# Substitutions in a minibinder for a DUF2513 protein

A proline sits at the start of a helix in our target, a DUF2513 domain-containing protein from Bacillaceae. Around its rigid, nonpolar ring lie loops that mix acidic and hydrophobic side chains, and a 72-residue minibinder rests two helices across this site.

The target sequence: MKRDMELIRKILLHLEEKQDVNNWDSVVIEKYDPKVISYHIKLLYQAGLIEAKPLNTKDSYGMWLAKGLTWDGHDFIDAIKNDNIWAKIKGGIKSKGLELGQVSFAVLKEYAKMELKNILGIDG

The starting binder: GLSEEAEEFEEELREFFQVYNNKMQEYRERGEENSSQAKAAKKQFAKWYEWLMERRREIKEKEEKEKKKKKQ

Predicted starting complex, target first:
């Protein structure tokens, strides 16, 4: 199953909006397959961006639950939640002849930080 | 053993329903229980429920097979 970075952004935004950080949540994003959503929850947990756990530990496509963003998860979504920044990132990748799914999660994180620094006028 | 697997599954099923009930309560509190998002949530939980019931059948079949084996 390939990484869907638009779905990842939607999941992170959903978790940022969550009011009750004490409950385990089954994330629902309209028009996405629940197994695809659950796989991305697992990936975000593995990347250290969210607090998450499986309902069923025996199946990699089992139901994954999420509680909230980690500190690093907040930093990441804050950098890409602005639609203009996100559009610039996607446009920059496309201008290089690449697709969003061809860029690693780590590279996207650094690219988002760079765009935020440029907007704020911070050198380096 | 098989009894441990069945007990673990029932715990997972209880948590599944707790997660579902909490999610539906959140929609009700927001006045969104009839929204397209609430309907999508119900469909998602129905699909997870279907997969969990398939797992339940597998566990029950294992137990019946082991019971027959012990009687022989």
């Amino acid at each position: 199953m390939k990484r869907d970075m638009e779905l990842i952004r939607k999941i992170l935004l959903h978790l940022e909006e969550k009011q009750d950080v004490n409950n385990w949540d089954s994330v629902v994003i309209e028009k996405y397959d629940p197994k695809v959503i659950s796989y991305h929850i697992k990936l975000l947990y593995q990347a250290g961006l969210i607090e998450a756990k499986p309902l069923n530990t025996k199946d990699s496509y089992g139901m994954w639950l999420a509680k909230g963003l980690t500190w690093d998860g907040h930093d990441f979504i804050d950098a890409i939640k602005n639609d203009n920044i996100w559009a610039k990132i996607k446009g920059g990748i496309k201008s290089k002849g690449l697709e969003l799914g061809q860029v690693s999660f780590a590279v996207l994180k650094e690219y988002a930080k760079m765009e935020l620094k440029n907007i704020l006028g911070i050198d380096g | 053993g098989l009894s441990e697997e069945a007990e673990e599954f029932e715990e997972e099923l209880r948590e599944f329903f707790q997660v579902y009930n909490n999610k539906m309560q959140e929609y009700r509190e927001r006045g969104e229980e009839n929204s397209s998002q609430a309907k999508a949530a119900k469909k998602q939980f129905a699909k997870w429920y279907e997969w969990l019931m398939e797992r339940r059948r597998e566990i029950k079949e294992k137990e019946e097979k082991e019971k027959k084996k012990k009687k022989q």

All structures here are predicted, and every effect on binding is computed from them rather than measured. Each round modifies the best design so far and is compared with it, and only gains are carried forward.

## Round 1: F16L/A41V

The binder's F16, on helix 1, lies against target L55 and M63, while its A41, on helix 2, meets target V28. What happens when one shrinks and the other grows?

Predicted affinity is much lower. The leucine keeps only M63, and the valine merely grazes V28. Poorer hydrophobic packing is a likely cause, though either substitution could be responsible.

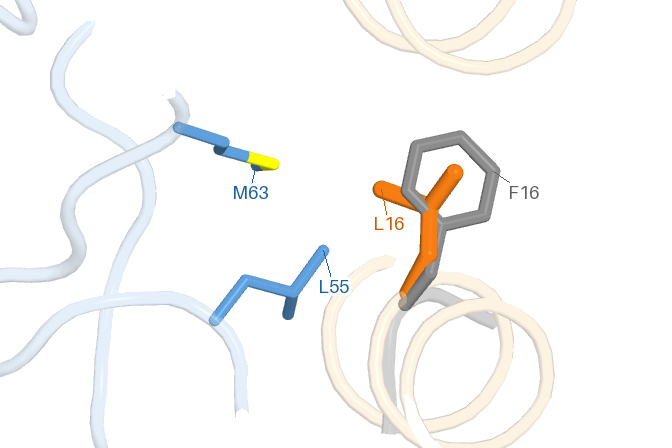
F16L beside target L55 and M63, with the old side chain in gray, the new one in orange and target residues in blue. These views use one predicted model apiece and draw its polar contacts as dashes; some don't hold up in repeat predictions, and the text doesn't count them.

## Round 2: E15L/K23A

Binder E15 forms a salt bridge with target K53 and touches L55. Binder K23 pairs with target D25, hydrogen-bonds to the S26 backbone and touches V28. How do nonpolar replacements fare?

They bring a large predicted loss. The leucine finds target W24, L55 and L65, but the alanine makes no lasting contact. The added packing apparently cannot repay the missing charge pairs and hydrogen bond.

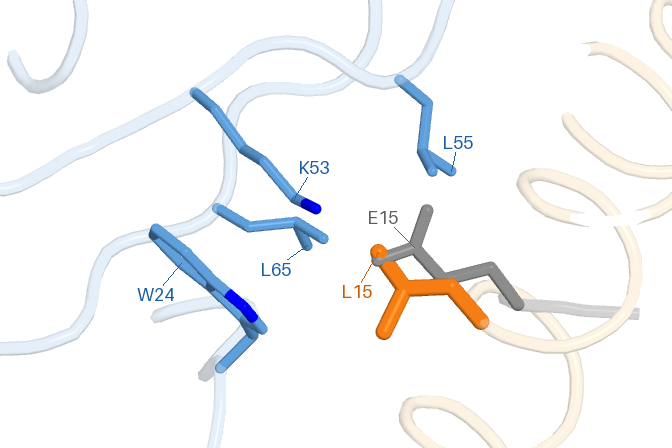
E15L with target W24, K53, L55 and L65.

## Round 3: F45L

The binder's F45 rests on target S26 and M63. What does trading its ring for leucine do?

Predicted affinity is about the same, so F45 stays. Leucine only brushes those two residues, which suggests that close packing here contributes modestly.

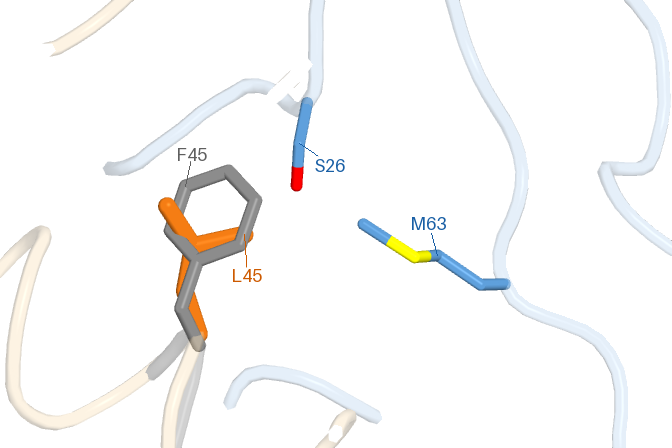
F45L next to target S26 and M63.

## Round 4: E8Q/E26K/Q44H

Binder E8 skims target K58, and binder E26 has no stable partner. Binder Q44 hydrogen-bonds to target S26 and the V27 backbone while touching V28 and P34. What comes of changing all three?

The result is a predicted gain, and this becomes the best design so far. The new lysine forms a salt bridge with target D20. The histidine keeps the S26 bond and the packing, while the glutamine just reaches target N56 and T57. Removing negative charge and adding a lysine plausibly suits this acidic surface, but no single substitution can claim the credit.

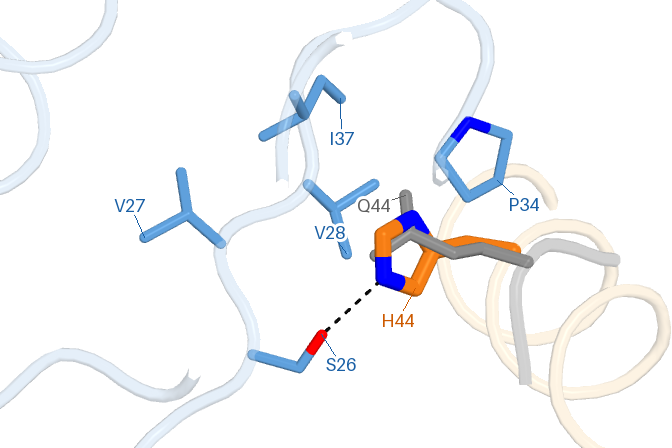
Q44H among target S26, V27, V28, P34 and I37.

## Round 5: A41V/H44Q

Binder A41 now sits at the edge of target V28, and binder H44 contacts target S26, V28 and P34. What if the alanine grows and the glutamine returns?

Predicted affinity is lower. The valine settles against V28, and the glutamine bonds to the backbone of target I29 and Y32 instead of S26. These contacts do not clearly explain the loss.

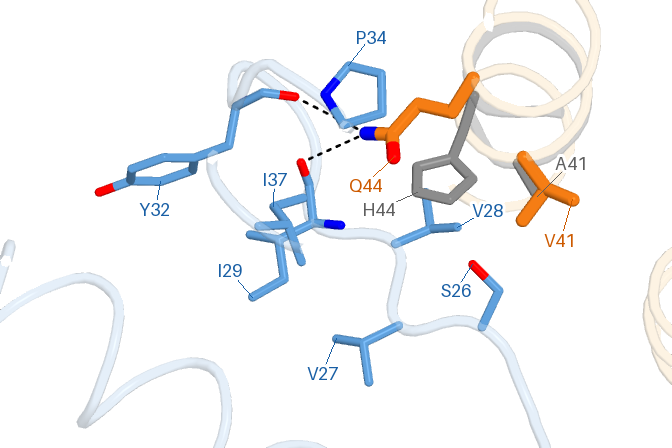
H44Q and A41V near target S26, V28, I29, Y32 and P34.

## Round 6: W48F

The binder's W48 spans target P34, K35, S38, G62 and M63. How does a smaller aromatic ring compare?

It gives a predicted loss. Phenylalanine retains P34, S38 and M63 but lets go of K35 and G62. Tryptophan's double ring probably fills the space between the target's helix and loop more completely.

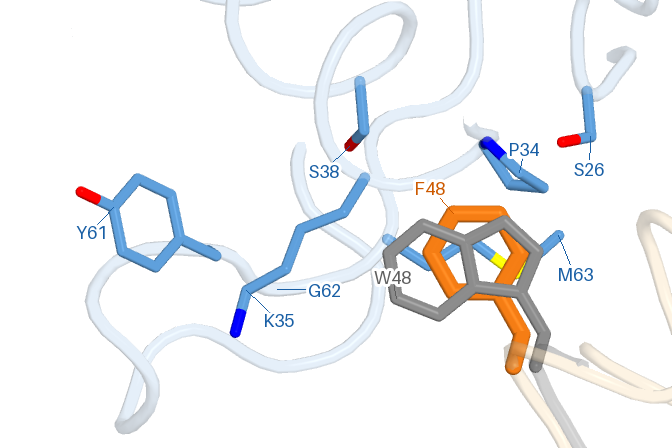
W48F with target P34, K35, S38, G62 and M63.

## Round 7: K47F

Binder K47 leans on target P34. What does phenylalanine do in its place?

Predicted affinity is higher, and F47 joins the best design so far. Its ring covers both P34 and K35 of the target. Aromatic faces pack well against proline, and removing a positive charge near K35 may also help.

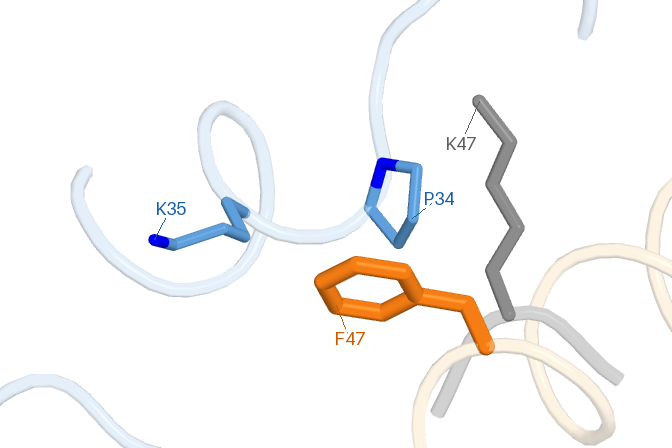
K47F beside target P34 and K35.

## Round 8: E15Y/W48E

Binder E15 pairs with target K53 and touches L55 and L65, while binder W48 lies between target P34 and M63. What if the acid becomes aromatic and the aromatic becomes an acid?

The predicted loss is large, and the binder can no longer be placed reliably on the target. Losing a salt bridge while putting charge into a largely nonpolar contact is a plausible explanation.

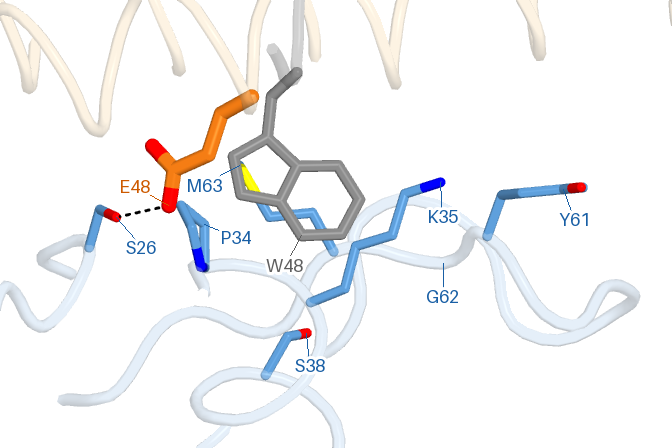
W48E with target P34, K35, S38, G62 and M63.

## Round 9: A6L/E12D/K23A

Binder A6 has no regular target contact, binder E12 touches target L55 and N56, and binder K23 holds target D25, S26 and V28. Where does this trio of substitutions lead?

Predicted affinity is essentially unchanged, and none is kept. The aspartate preserves the glutamate's contacts, while the leucine and alanine engage nothing consistently. Binder K26 picks up the salt bridge to target D25, which may cover for the missing lysine.

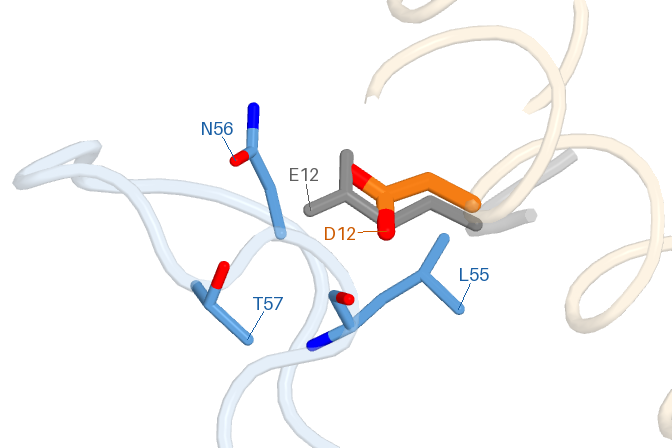
E12D near target L55, N56 and T57.

## Round 10: E12D/K23S/W48V

Binder E12 sits by target L55 and N56, binder K23 by target D25, and binder W48 across the target patch from P34 to M63. What follows when all three shorten?

Predicted affinity falls sharply. The aspartate adds hydrogen bonds to N56, but the serine has no steady partner and the valine reaches only M63. Given round 6, losing the tryptophan is the leading suspect.

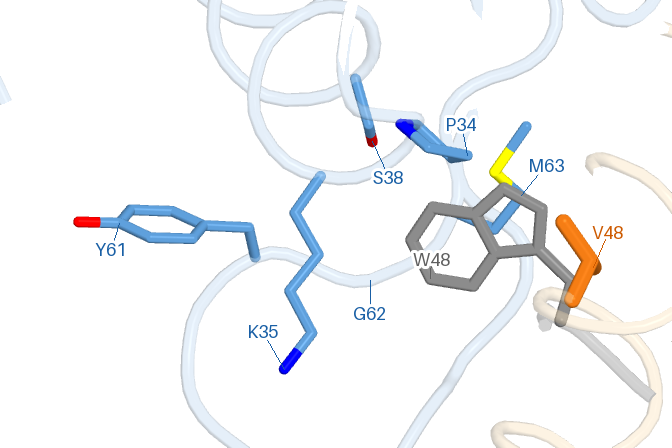
W48V among target P34, K35, S38, Y61, G62 and M63.

## Round 11: K23P/H44F

Binder K23 pairs with target D25. Binder H44 touches target V28 and P34 and now hydrogen-bonds to the Y32 backbone. How do proline and phenylalanine fare?

They produce a large predicted loss, with no dependable binding arrangement to inspect. Proline may disrupt helix 1, and phenylalanine cannot make histidine's hydrogen bond.

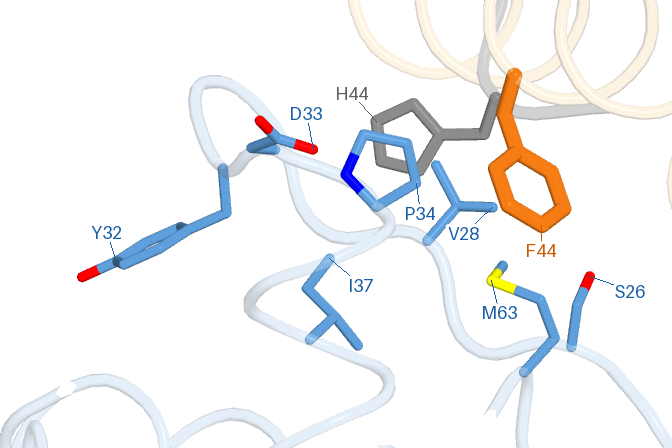
H44F with target S26, V28, Y32 and P34.

## Round 12: L52W

The binder's L52 meets target L55. What does a much larger side chain change?

Predicted affinity holds level, so L52 remains. Tryptophan reaches target N56 and M63 as well as L55, but binder F16 loses its own contact with L55. The two effects may cancel.

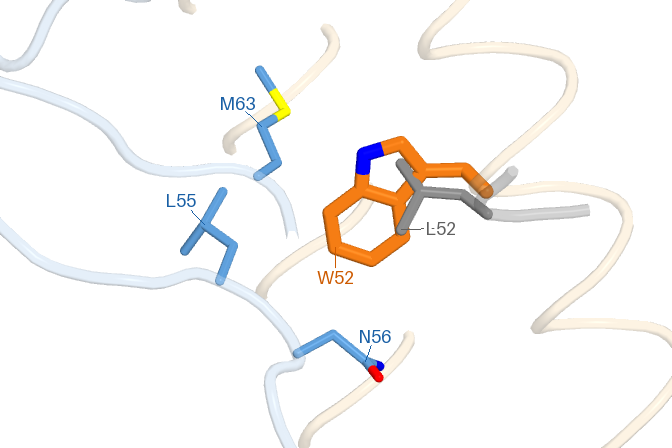
L52W beside target L55, N56 and M63.

## Round 13: E12D/E58K

Binder E12 lies against target L55 and N56, and binder E58 has no persistent target contact. What happens when the first shortens and the second reverses charge?

Predicted affinity rises, and both substitutions enter the best design so far. The aspartate touches only L55, the lysine finds no partner, and binder W51 gains contact with target M63. The contacts offer no clear explanation, although a less negative binder might suit the acidic site.

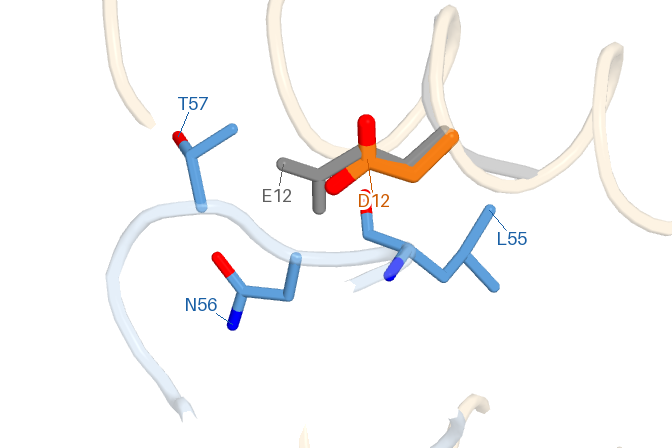
E12D alongside target L55, N56 and T57.

## Round 14: D12I/V19L/K26H

Binder D12 touches target L55, binder V19 rests on target D25 and L65, and binder K26 pairs with target D20. How does a less charged helix 1 perform?

It shows a predicted loss. The isoleucine adds target N56, the leucine exchanges D25 for target W24, and the histidine disengages. The broken D20 salt bridge is a reasonable suspect, consistent with round 4.

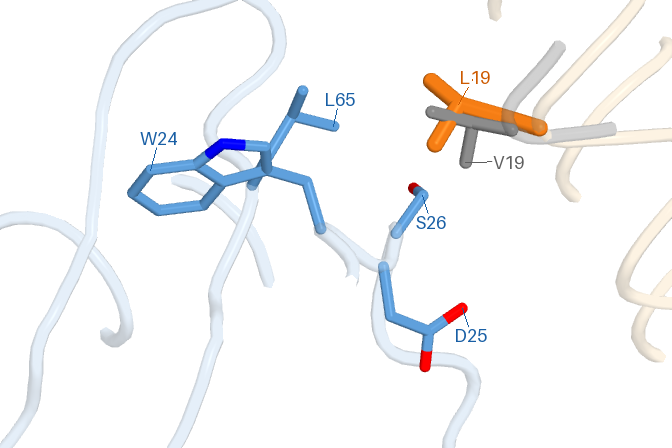
V19L with target W24, D25, S26 and L65.

## Round 15: L52A

Binder L52 still sits against target L55. What does trimming it to alanine do?

Predicted affinity is far lower. Alanine leaves L55 and scarcely reaches target N56, and binder W51 slips off target M63. Since tryptophan is tolerated here, the position seems to need hydrophobic bulk more than one exact shape.

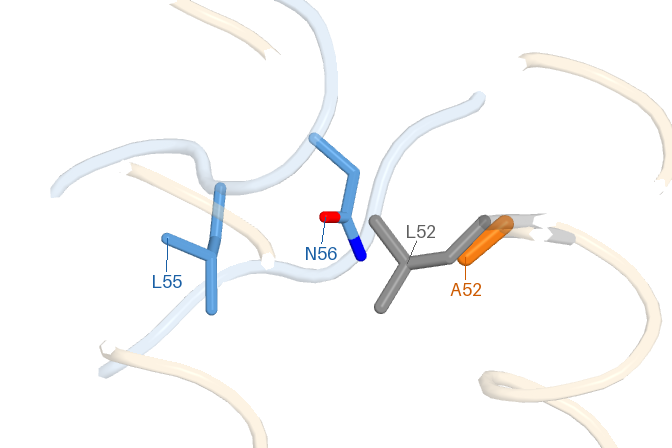
L52A next to target L55 and N56.

## Round 16: K26Y/F45H/L52I

Binder K26 pairs with target D20, binder F45 covers target S26 and M63, and binder L52 meets target L55. What is the effect of replacing them together?

Predicted affinity drops. Neither the tyrosine nor the histidine holds a target contact, and the isoleucine shifts to target Y61. Losing the D20 and L55 contacts may both matter, but their shares cannot be separated.

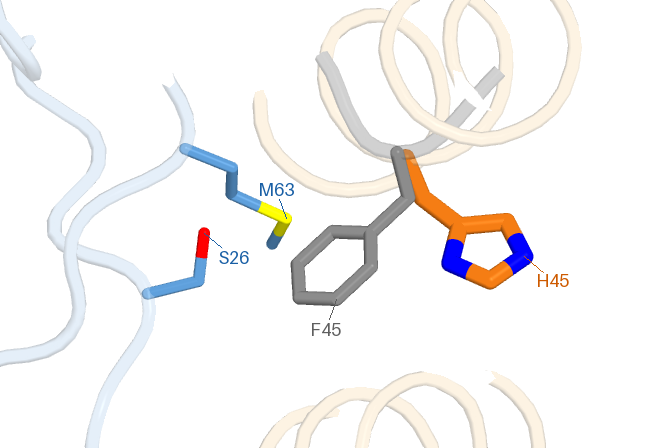
F45H near target S26 and M63.

## Round 17: E15L/W48V

Binder E15 bridges to target K53, and binder W48 contacts the target's helix and its G62 and M63. How do two aliphatic replacements compare?

The outcome is a large predicted loss. The leucine lies against target W24 and L65 with no salt bridge, the valine keeps only M63, and binder F16 loses target L55 and M63. Both charge pairing and central packing appear to suffer.

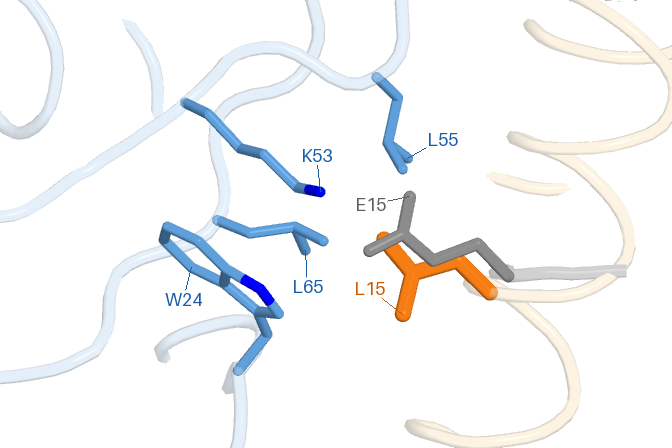
E15L among target W24, K53, L55 and L65.

## Round 18: F45Q/F47L/L52P

On the binder's second helix, F45 touches target S26 and M63, F47 touches target P34 and K35, and L52 touches target L55. What do glutamine, leucine and proline make of these positions?

Predicted affinity is much lower. The glutamine and proline have no stable contacts, and the leucine retains only P34. Lost packing probably contributes, and proline may also distort the helix.

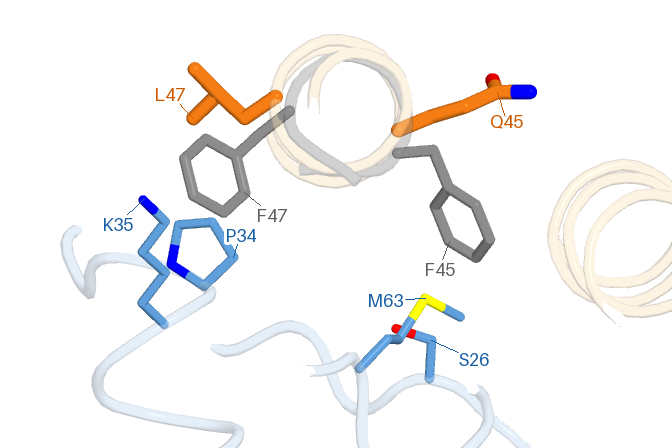
F47L and F45Q with target S26, P34, K35 and M63.

## The resulting design

The overall best comes from round 13 and carries E8Q/E12D/E26K/Q44H/K47F/E58K. Its predicted affinity is far higher than the starting binder's, and its interface is modelled with confidence.

Its sequence: GLSEEAEQFEEDLREFFQVYNNKMQKYRERGEENSSQAKAAKKHFAFWYEWLMERRRKIKEKEEKEKKKKKQ

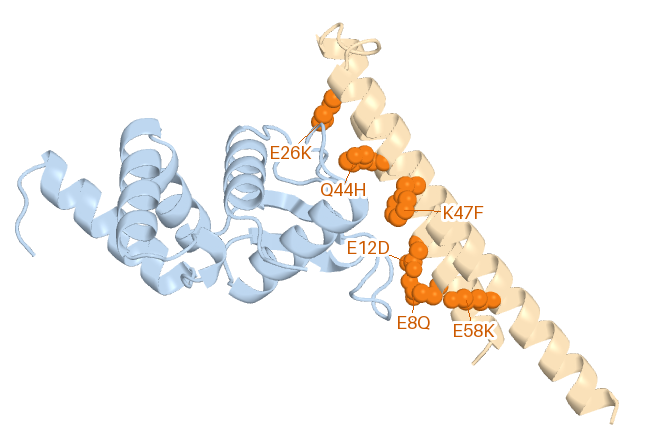
The final complex, with the target in pale blue, the binder in pale orange and side chains that differ from the start as orange spheres.

## What this target wants from a binder

The predictions favor aromatic side chains around the target's P34. Single substitutions support tryptophan over phenylalanine at binder position 48, and phenylalanine over lysine at 47. They also support a bulky hydrophobic residue at binder position 52, against target L55. Binder F16 appears to reinforce that patch, while position 45 accepts leucine.

Around this core, the predictions favor complementary charges: binder E15 opposite target K53, and binder K23 and K26 opposite target D25 and D20. K23 may be dispensable when K26 can take over its partner. Histidine at binder position 44 offers both packing and a hydrogen bond. These preferences are less certain because they come from combined substitutions.

The changes to avoid are shrinking binder W48 or cutting L52 down to alanine, and probably also removing salt bridges without a replacement or putting proline into either helix. Extra contacts alone do not guarantee higher predicted affinity.